The target was a GFA family protein from Burkholderiales.

Target sequence: MRFAAEIDLAAPSLRCNCSFCLKVRCWASHVPPSAFRLLSGEADLSEYRFGAGRERHYFCRHCGVRPFGRGDSPRSGPFVGISVNCLDDASAAELARVPVTFVDGWHDVWDTPPQETRHL

Starting antibody Fv, with heavy (H:) and light (L:) chains each numbered sequentially: VH: QVQLVESGGGSVQPGRSLRLSCEASGFDFKYFSMHWVRQPPGKGLEWVSSINSNGKTTAYADSVKGRFTISRDNARNSLYLQMNSLRLEDTAFYYCAKPGNYYYGLAEGLQYWGQGTLVTVSS VL: QSVLTQPPSASGTPGQRVTISCSGSSSDSGRYLIYWYQQLPGTAPKLLIYRNNKRPSGVPDRFSGSRSGTSASLAISGLRSEDEADYYCAAVDIRIFLVMVFGTGTKVTVL

Here is the predicted structure of the unmutated complex.
């Protein structure tokens, strides 16, 4: 499975404490759908629906990796959440420099961090 | 269409209080942080205070900390700034501002501004 | 305590390139992003550049932002009379999107 995305790695990325993200250890960069193209491997993706079906997370059925999800946020409208660790073109040094914003998805607060972030 | 309308400005003596309001429309208010920025006449911009989307986290510039209180009422789409113990240097236009939509908080910058309300503190 | 210093003024003739600097003292330049605002006389500020170098829809591409370490710059190429305004940089902490600092401001004059 391969995709292309227009991502600004200097922009904040997200780590979230909601029940799904806490367990899968989400580290995502959100882009508009127009900045994302699925190039190949669509038939190899398994879909999991979260948040009453508003969020769709895609897993490779062969290796279990979650490369991206899709959603429609009341804050921004439609988005694609790309797992930052799935950016094969990014070096470890580039990934280490990506700014991280912790968000409190558990309480639906996306503009300030939760009280505890060390486990995210 | 996003609209932000400030009110509550006026002339007061030092040591008195004023409460500013900002009525918001054209977006779902409860999902966004809100911000107050002031500008003394003929001078530069100064950030004053911010409040997160659910109202539980606030921040203040050092120059107003302890005297000003930011609050919001998400049911009424309203943002407030309670200004106590006003000083001459608090004289300014006060702007209500909202960040952009794509990222949460100020990551998109303050994309929408009201026209401001004038607060004058003088003897 | 953060201070963002800009030159108080800059000028150019129509068609020239004008550059405005924004300098801060910071021990952690990777923890904040730079924004630029244009303020025409008698109006509220307008967002010109966000996240160091991005332009909102409707902002002409002759406005560009750049950043190196603790210094940032706004460039106005092809200067026009309507660019005569005050320009402010601002810094936002990427971990706490509630706190910001504005620069001292630069008045751009078109000669």
């Amino acid at each position: 499975m391969r995709f292309a995305a227009e991502i600004d790695l200097a922009a904040p990325s997200l780590r979230c404490n909601c029940s799904f993200c806490l367990k899968v250890r989400c580290w995502a960069s959100h882009v508009p759908p127009s900045a994302f193209r699925l190039l190949s491997g669509e038939a190899d993706l398994s879909e999991y629906r979260f948040g009453a079906g508003r969020e769709r997370h895609y897993f490779c059925r062969h290796c279990g990796v979650r490369p991206f999800g899709r959603g429609d946020s009341p804050r921004s409208g439609p988005f694609v959440g790309i797992s930052v660790n799935c950016l094969d073109d990014a070096s470890a040094a580039e990934l280490a420099r990506v700014p991280v914003t912790f968000v409190d998805g558990w309480h639906d607060v996306w503009d300030t961090p939760p009280q505890e972030t060390r486990h995210l | 269409q996003v609209q932000l309308v400030e009110s509550g400005g006026g002339s007061v003596q030092p040591g008195r209080s004023l409460r500013l309001s900002c009525e918001a429309s054209g977006f779902d208010f409860k999902y966004f942080s809100m911000h107050w920025v002031r500008q003394p006449p003929g001078k530069g911009l100064e950030w004053v205070s911010s409040i997160n989307s659910n109202g539980k986290t606030t921040a203040y510039a050092d120059s107003v900390k302890g005297r000003f209180t930011i609050s919001r009422d998400n049911a009424r789409n309203s943002l407030y700034l309670q200004m106590n113990s006003l000083r001459l240097e608090d004289t300014a236009f006060y702007y209500c501002a909202k960040p952009g939509n794509y990222y949460y908080g100020l990551a998109e910058g303050l994309q929408y501004w009201g026209q401001g309300t004038l607060v004058t503190v003088s003897s | 305590q953060s201070v963002l210093t800009q030159p108080p003024s800059a000028s150019g003739t129509p068609g020239q390139r004008v550059t405005i600097s924004c300098s801060g003292s910071s021990s952690d330049s990777g923890r904040y992003l730079i924004y630029w605002y244009q303020q025409l006389p008698g109006t509220a500020p307008k967002l010109l550049i966000y996240r160091n170098n991005k332009r909102p829809s409707g902002v002409p591409d002759r406005f560009s932002g750049s950043r190196s370490g603790t210094s940032a710059s706004l460039a106005i190429s092809g200067l026009r009379s309507e660019d005569e305004a005050d320009y402010y940089c601002a810094a936002v902490d990427i971990r706490i999107f509630l706190v910001m600092v504005f620069g001292t401001g630069t008045k751009v004059t078109v000669l």

All structures and outcomes described here came from model predictions, and none from experiment.

The first mutant combined H:Y31V, H:Y102G and L:L33F, and was expected to enhance affinity. The valine at H:31 kept the tyrosine's contacts with P74 and R75 (residues without a prefix belong to the target), and H:102 stayed at the fringe of the interface. The larger L:F33 reached P99 as well as P12. Next to the new glycine, H:Y103 gained L14 and S73, while H:Y104 formed a hydrogen bond to the P12 backbone. Better proline coverage or a more pliable CDR-H3 may have helped, but the substitutions were not separated. This became the running best.

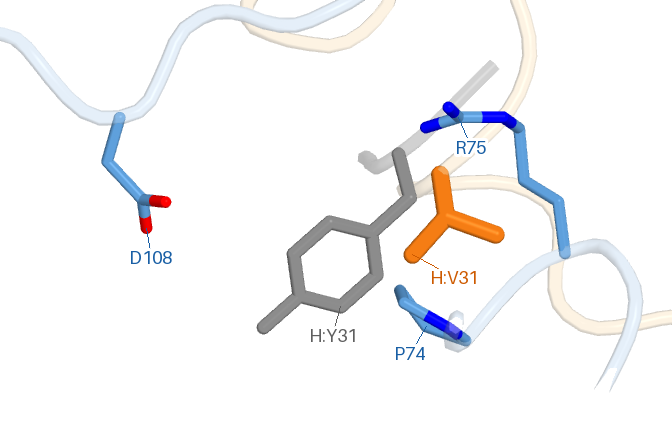
H:Y31V beside target P74, R75 and D108, with the old side chain in gray, the new one in orange and target residues in blue. Here and below, any dashes link polar atoms that lie close in one sampled model; the discussion ignores those that don't recur across predictions.

H:Y104F with L:F97R left predicted affinity about the same. Without its hydroxyl, H:104 lost the bond to the P12 backbone but touched L14, T101 and V103. The arginine in CDR-L3 kept T101 and D111, added T112, and donated hydrogen bonds to the backbone of F102, W110 and D111. Elsewhere, contacts with P74, L14 and T112 were lost, so gains and losses may have cancelled. Neither substitution was kept.

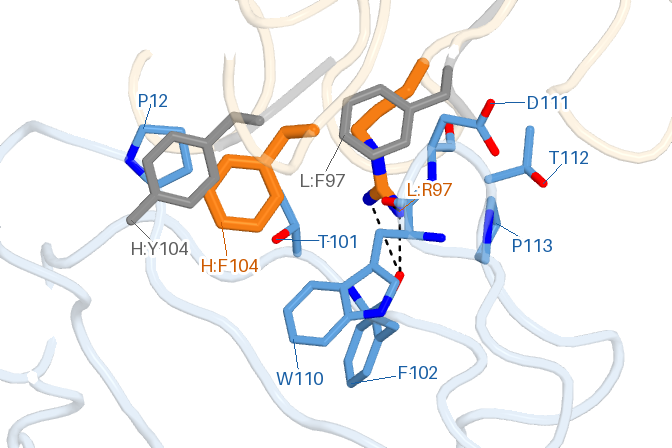
L:F97R and H:Y104F with target P12, T101, F102 and W110 to P113.

The modelled interaction got weaker with H:V31Q and L:R95M. Glutamine added a hydrogen bond to R75. Methionine still lay against F102 but could not reproduce the arginine's bond to the V100 backbone, and H:Y103 slipped away from L14 and S73. The new polar contact apparently did not cover these losses, and the running best stood.

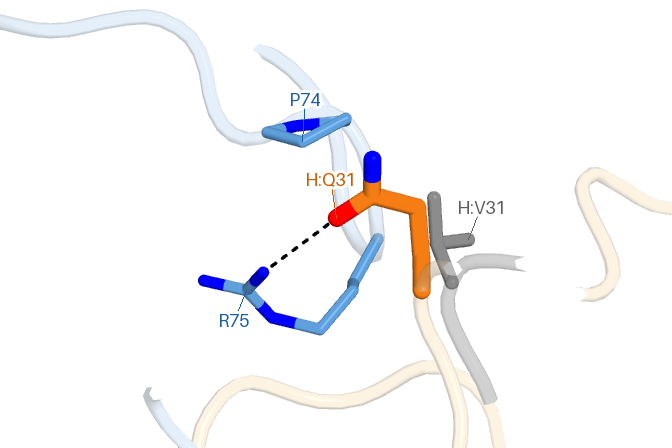
H:V31Q next to target P74 and R75.

Combining H:V31Y, H:Y103I and H:Y104F made little difference to predicted affinity. Isoleucine at H:103 gave up L14, S73 and F79, settling against target H30, R75 and W110, and H:G102 formed a backbone hydrogen bond with R75. H:F104 again traded a hydrogen bond for nonpolar contact, while H:31 touched the same residues as before. Several light-chain contacts around P99 to T101 disappeared. The mutant was set aside.

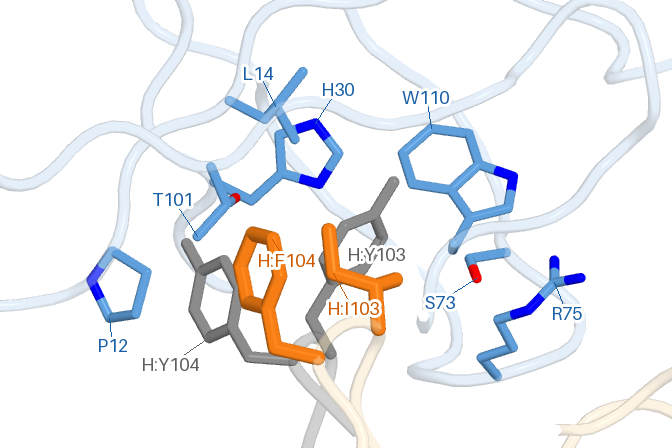
H:Y103I and H:Y104F among target P12, L14, H30, S73, R75, T101 and W110.

For H:Y103I paired with L:F97R, the predicted effect was positive. H:I103 again sat against H30, R75 and W110, with the neighbouring H:G102 bonded to the R75 backbone. L:R97 bonded to the backbone of F102, W110 and D111, which a phenylalanine side chain cannot do, and H:S33 engaged D111. Both substitutions had appeared in neutral mutants containing H:Y104F, suggesting that they either worked best together or benefited from the tyrosine at H:104. Both entered the running best.

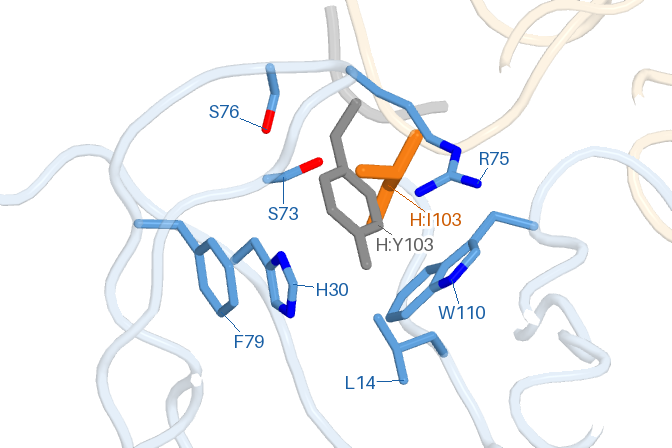
H:Y103I with target L14, H30, S73, R75, S76, F79 and W110.

H:V31Q and L:L98F together were expected to reduce affinity sharply. Glutamine touched P74 and bonded to R75, but the backbone bonds to R75 from H:31 and H:G102 were gone, as was the bond from L:R95 to V100. Phenylalanine at L:98 reached only T112, just as leucine had, so its bulk may have disturbed CDR-L3 for no return. Both glutamine mutants had fared poorly, though neither tested it alone. Nothing was carried forward.

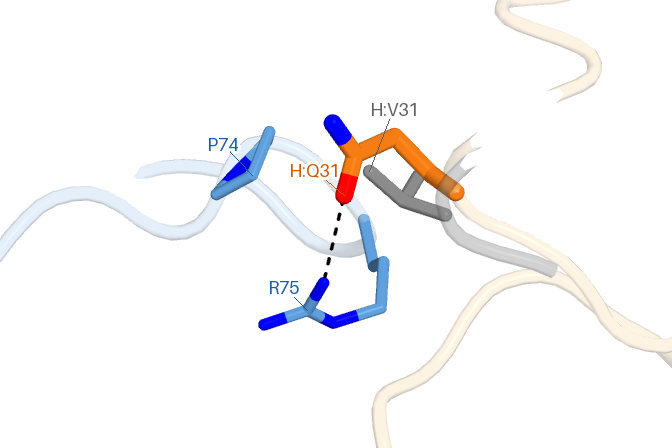
H:V31Q alongside target P74 and R75.

The pair H:S33R and L:S29R had a negative predicted effect. H:R33 retained the backbone bond to D111 but lost the serine's close fit and formed no salt bridge. L:29 hardly met P99 in either form. CDR-H3 gained contacts near A11, P12 and D111 while losing those of H:G102 and H:I103 with R75, and of H:I103 with W110. The long side chain at H:33 may have displaced this loop. The running best was unchanged.

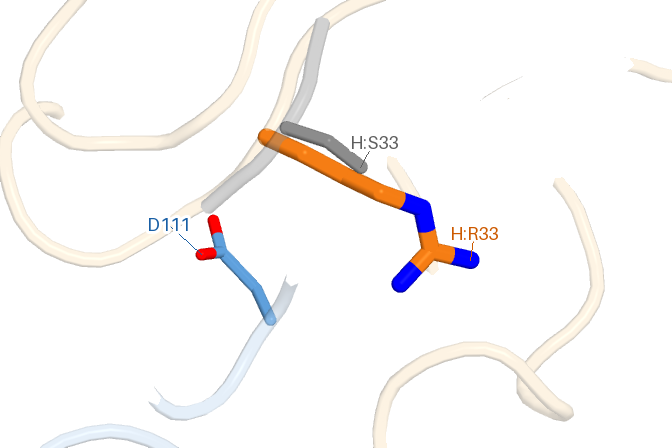
H:S33R at target D111.

With H:N52D, L:I94T and L:I96T, the modelled interaction became much weaker. Aspartate preserved the hydrogen bond to T112 but put a negative charge near D111, which lost its bond to H:S33. The smaller, polar L:T94 left P12 and only grazed T101, and L:R95 lost both V100 and F102. L:96 remained peripheral. Charge repulsion and lost nonpolar contact were both plausible causes, and the mutant was dropped.

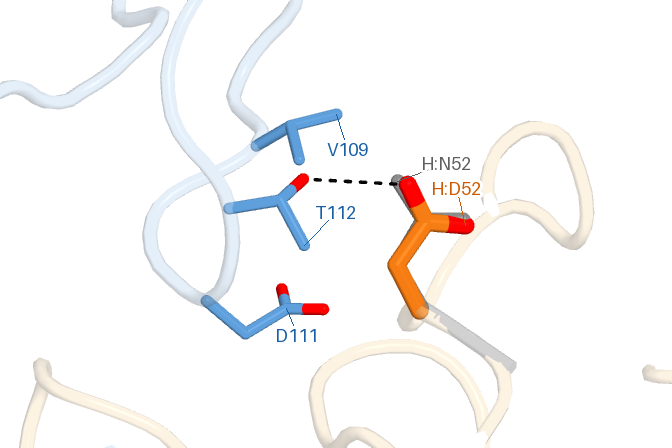
H:N52D near target V109, D111 and T112.

A large fall in predicted affinity also followed H:F32L with L:I94G. Leucine did not maintain the ring's contact with R75, where an aromatic face can lie along the arginine side chain. Glycine removed the side chain that had spanned P12 and T101, and L:R95 again lost its V100 bond. Shrinking these residues probably loosened separate parts of the interface, so the running best stayed.

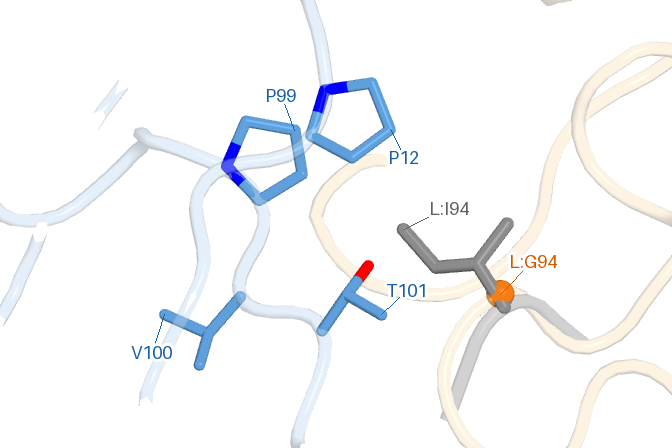
L:I94G with target P12, P99, V100 and T101.

The mutant carrying H:I103F, L:G30V and L:F33K was expected to reduce affinity greatly. H:F103 lay against H30, S73, S76 and F79, much like the original tyrosine, and gave up R75 and W110. L:V30 gained the target's R97 and P99. Lysine at L:33 lost the ring's fit against P12 and P99, a nonpolar surface with little to offer a charged group. L:I94 also shifted from T101 to P99. None of the three was retained.

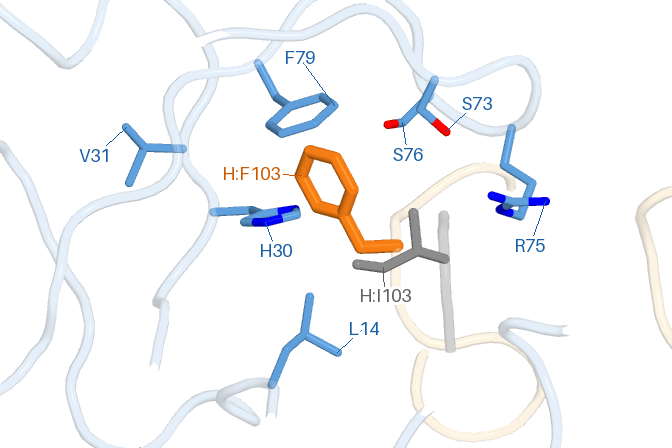
H:I103F among target L14, H30, V31, S73, R75, S76 and F79.

Predicted affinity hardly moved with H:V31Y, H:I103P and L:I96T. Tyrosine added P74 but lost the backbone bond to R75, proline kept only W110, and L:96 stayed on the margin. L:I94 let go of P12, and L:R95 of V100 and F102. The contacts did not explain why so much loss was tolerated. The running best was kept.

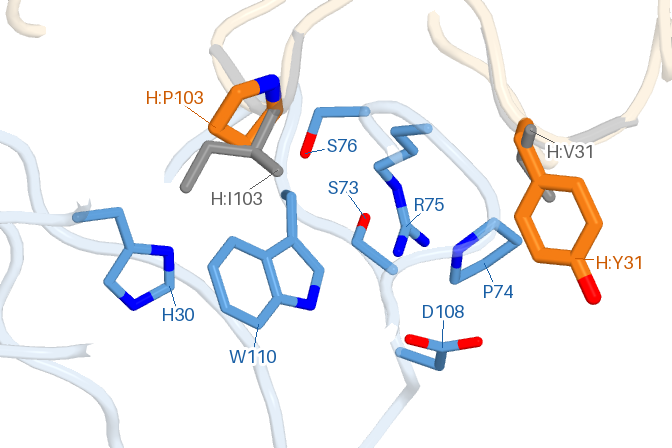
H:I103P and H:V31Y with target H30, S73 to S76, D108 and W110.

Replacing both CDR-L3 arginines, through L:R95F and L:R97K, weakened the modelled interaction. L:F95 touched F102 and T117 but had no side-chain donor for the V100 backbone. L:K97 bonded to T101 and to the backbone of F102 and W110, yet missed the D111 backbone. Arginine's broad, branched tip may suit these carbonyl groups better, although the cost could not be divided between the positions. Both arginines stayed.

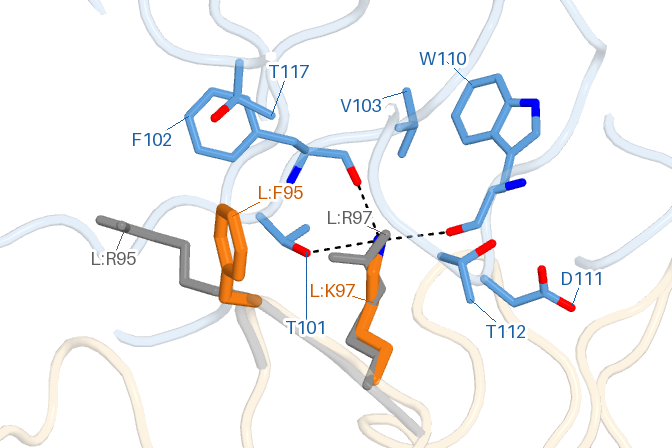
L:R97K and L:R95F with target T101 to V103, W110 to T112 and T117.

The predicted effect of H:F32M plus H:S53N was strongly negative. Methionine, like leucine earlier, lost R75 and only brushed D111. Asparagine kept the backbone bond to D111 but not the serine's side-chain bond, and the link between H:G102 and R75 also broke. This second poor result without H:F32 supported a role for its ring, with the caveat that each mutant had another change. The pair was discarded.

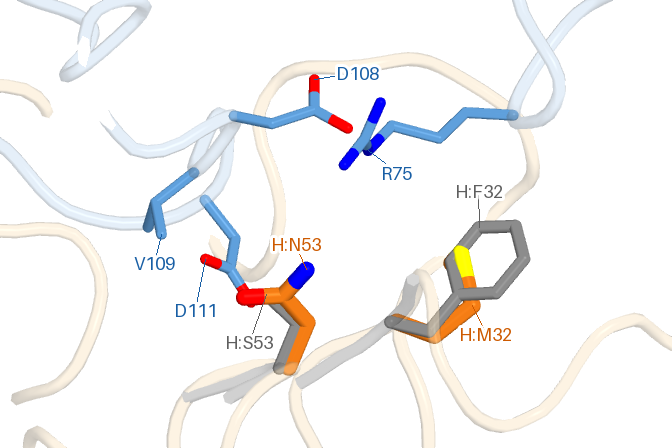
H:S53N and H:F32M near target R75, D108, V109 and D111.

L:F33Y with L:I96T was expected to leave affinity essentially unchanged. The added hydroxyl bonded to the A10 backbone, and the ring stayed on P12 while leaving P99. L:T96 again made little contact. L:I94 lost P12 and T101, and L:R95 its V100 bond, perhaps offsetting the gain. The running best remained in place.

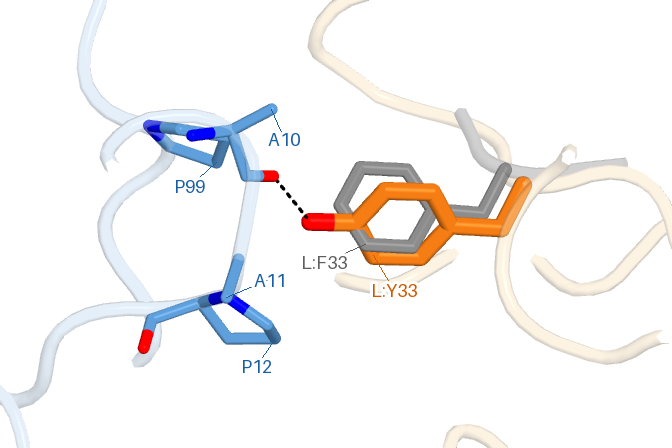
L:F33Y beside target A10, A11, P12 and P99.

Introducing H:I103K and L:G30R lowered predicted affinity. Lysine retained H30 and W110, reached F79 and bonded to S76, but both it and H:G102 lost R75. L:R30 lay against the target's R97. Each substitution thus brought positive charge near a target arginine, a possible reason for the decline. Neither was adopted.

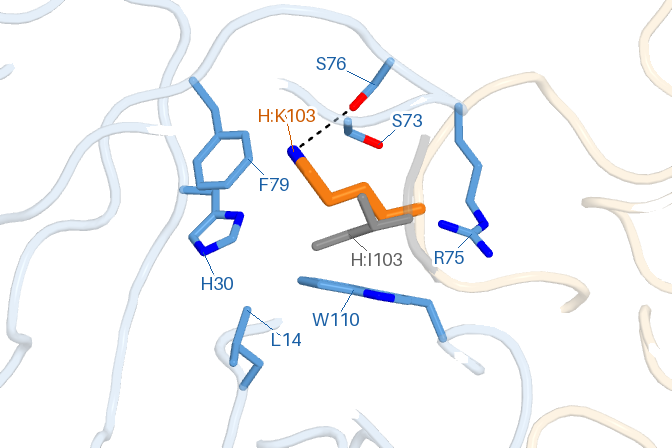
H:I103K with target L14, H30, S73, R75, S76, F79 and W110.

The modelled interaction got stronger with H:V31Y and L:R51L. The restored tyrosine covered P74 and R75 in place of the valine's backbone bond and contact with R75. Leucine in CDR-L2 touched P12 as arginine had, while L:F33 lost that contact. A nonpolar neighbour for the proline may be cheaper to bury than a charged one. Since H:V31Y had appeared in two neutral mutants, L:R51L was the likelier contributor, but it was never isolated. This became the running best.

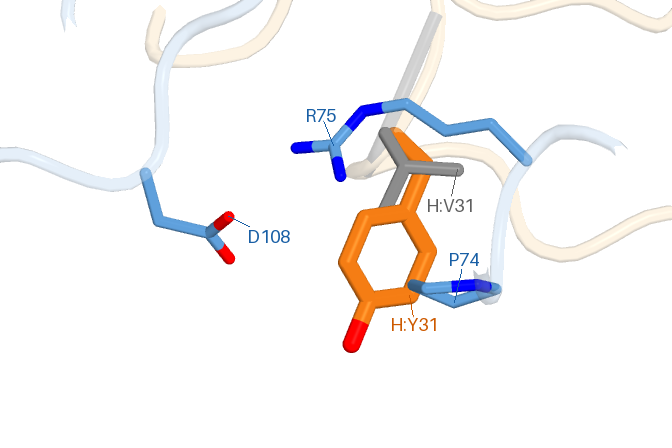
H:V31Y next to target P74, R75 and D108.

H:I103P combined with L:F33Y was expected to reduce affinity. Proline again kept W110 while losing H30 and R75. L:Y33 bonded to the A10 backbone and held P99, but L:R95 left F102. Each substitution had been tolerated in an earlier mutant, so the cost may have depended on their pairing or on the new background. Neither was kept.

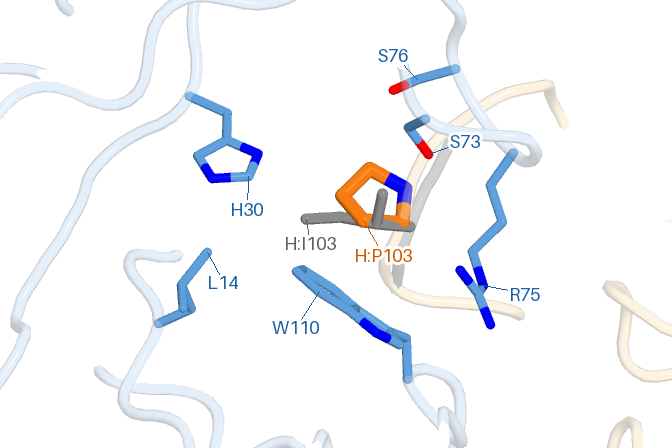
H:I103P with target L14, H30, S73, R75, S76 and W110.

The best design overall was the one reached by adding H:V31Y and L:R51L. It differed from the start by H:Y102G, H:Y103I, L:L33F, L:R51L and L:F97R, with H:31 back at tyrosine. Its predicted affinity was far better than that of the start, and its interface was modelled with confidence.

Final sequence: VH: QVQLVESGGGSVQPGRSLRLSCEASGFDFKYFSMHWVRQPPGKGLEWVSSINSNGKTTAYADSVKGRFTISRDNARNSLYLQMNSLRLEDTAFYYCAKPGNGIYGLAEGLQYWGQGTLVTVSS VL: QSVLTQPPSASGTPGQRVTISCSGSSSDSGRYFIYWYQQLPGTAPKLLIYLNNKRPSGVPDRFSGSRSGTSASLAISGLRSEDEADYYCAAVDIRIRLVMVFGTGTKVTVL

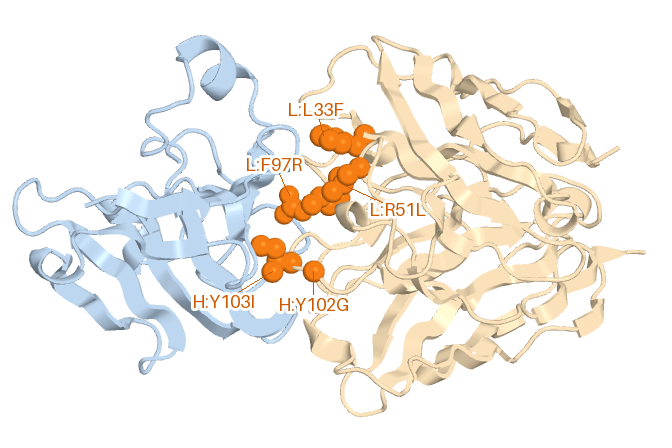
The final complex, with the target in pale blue, the binder in pale orange and side chains that differ from the start as orange spheres.

Although every substitution was tested in combination, the predictions favored a recognizable pattern. Around R75, they preferred an aromatic H:F32, tyrosine or valine at H:31, and a branched, nonpolar H:I103 reaching H30 and W110, preceded by glycine. The surface formed by P12, L14, P99 and T101 suited nonpolar and aromatic side chains at L:33, L:51, L:94 and H:104. Arginines at L:95 and L:97 supplied donors to the backbone of V100, F102, W110 and D111. Around D111 and T112, the small, neutral, polar H:S33, H:N52 and H:S53 were favored, with leucine at L:98, while L:K54 paired with D8 in a salt bridge.

The predictions argued against negative charge near D111, added positive charge near the target's R75 and R97, lysine against the prolines, and glutamine at H:31. They also disfavored mutants that enlarged H:33, H:53 or L:98, shrank L:94, or removed the ring at H:32.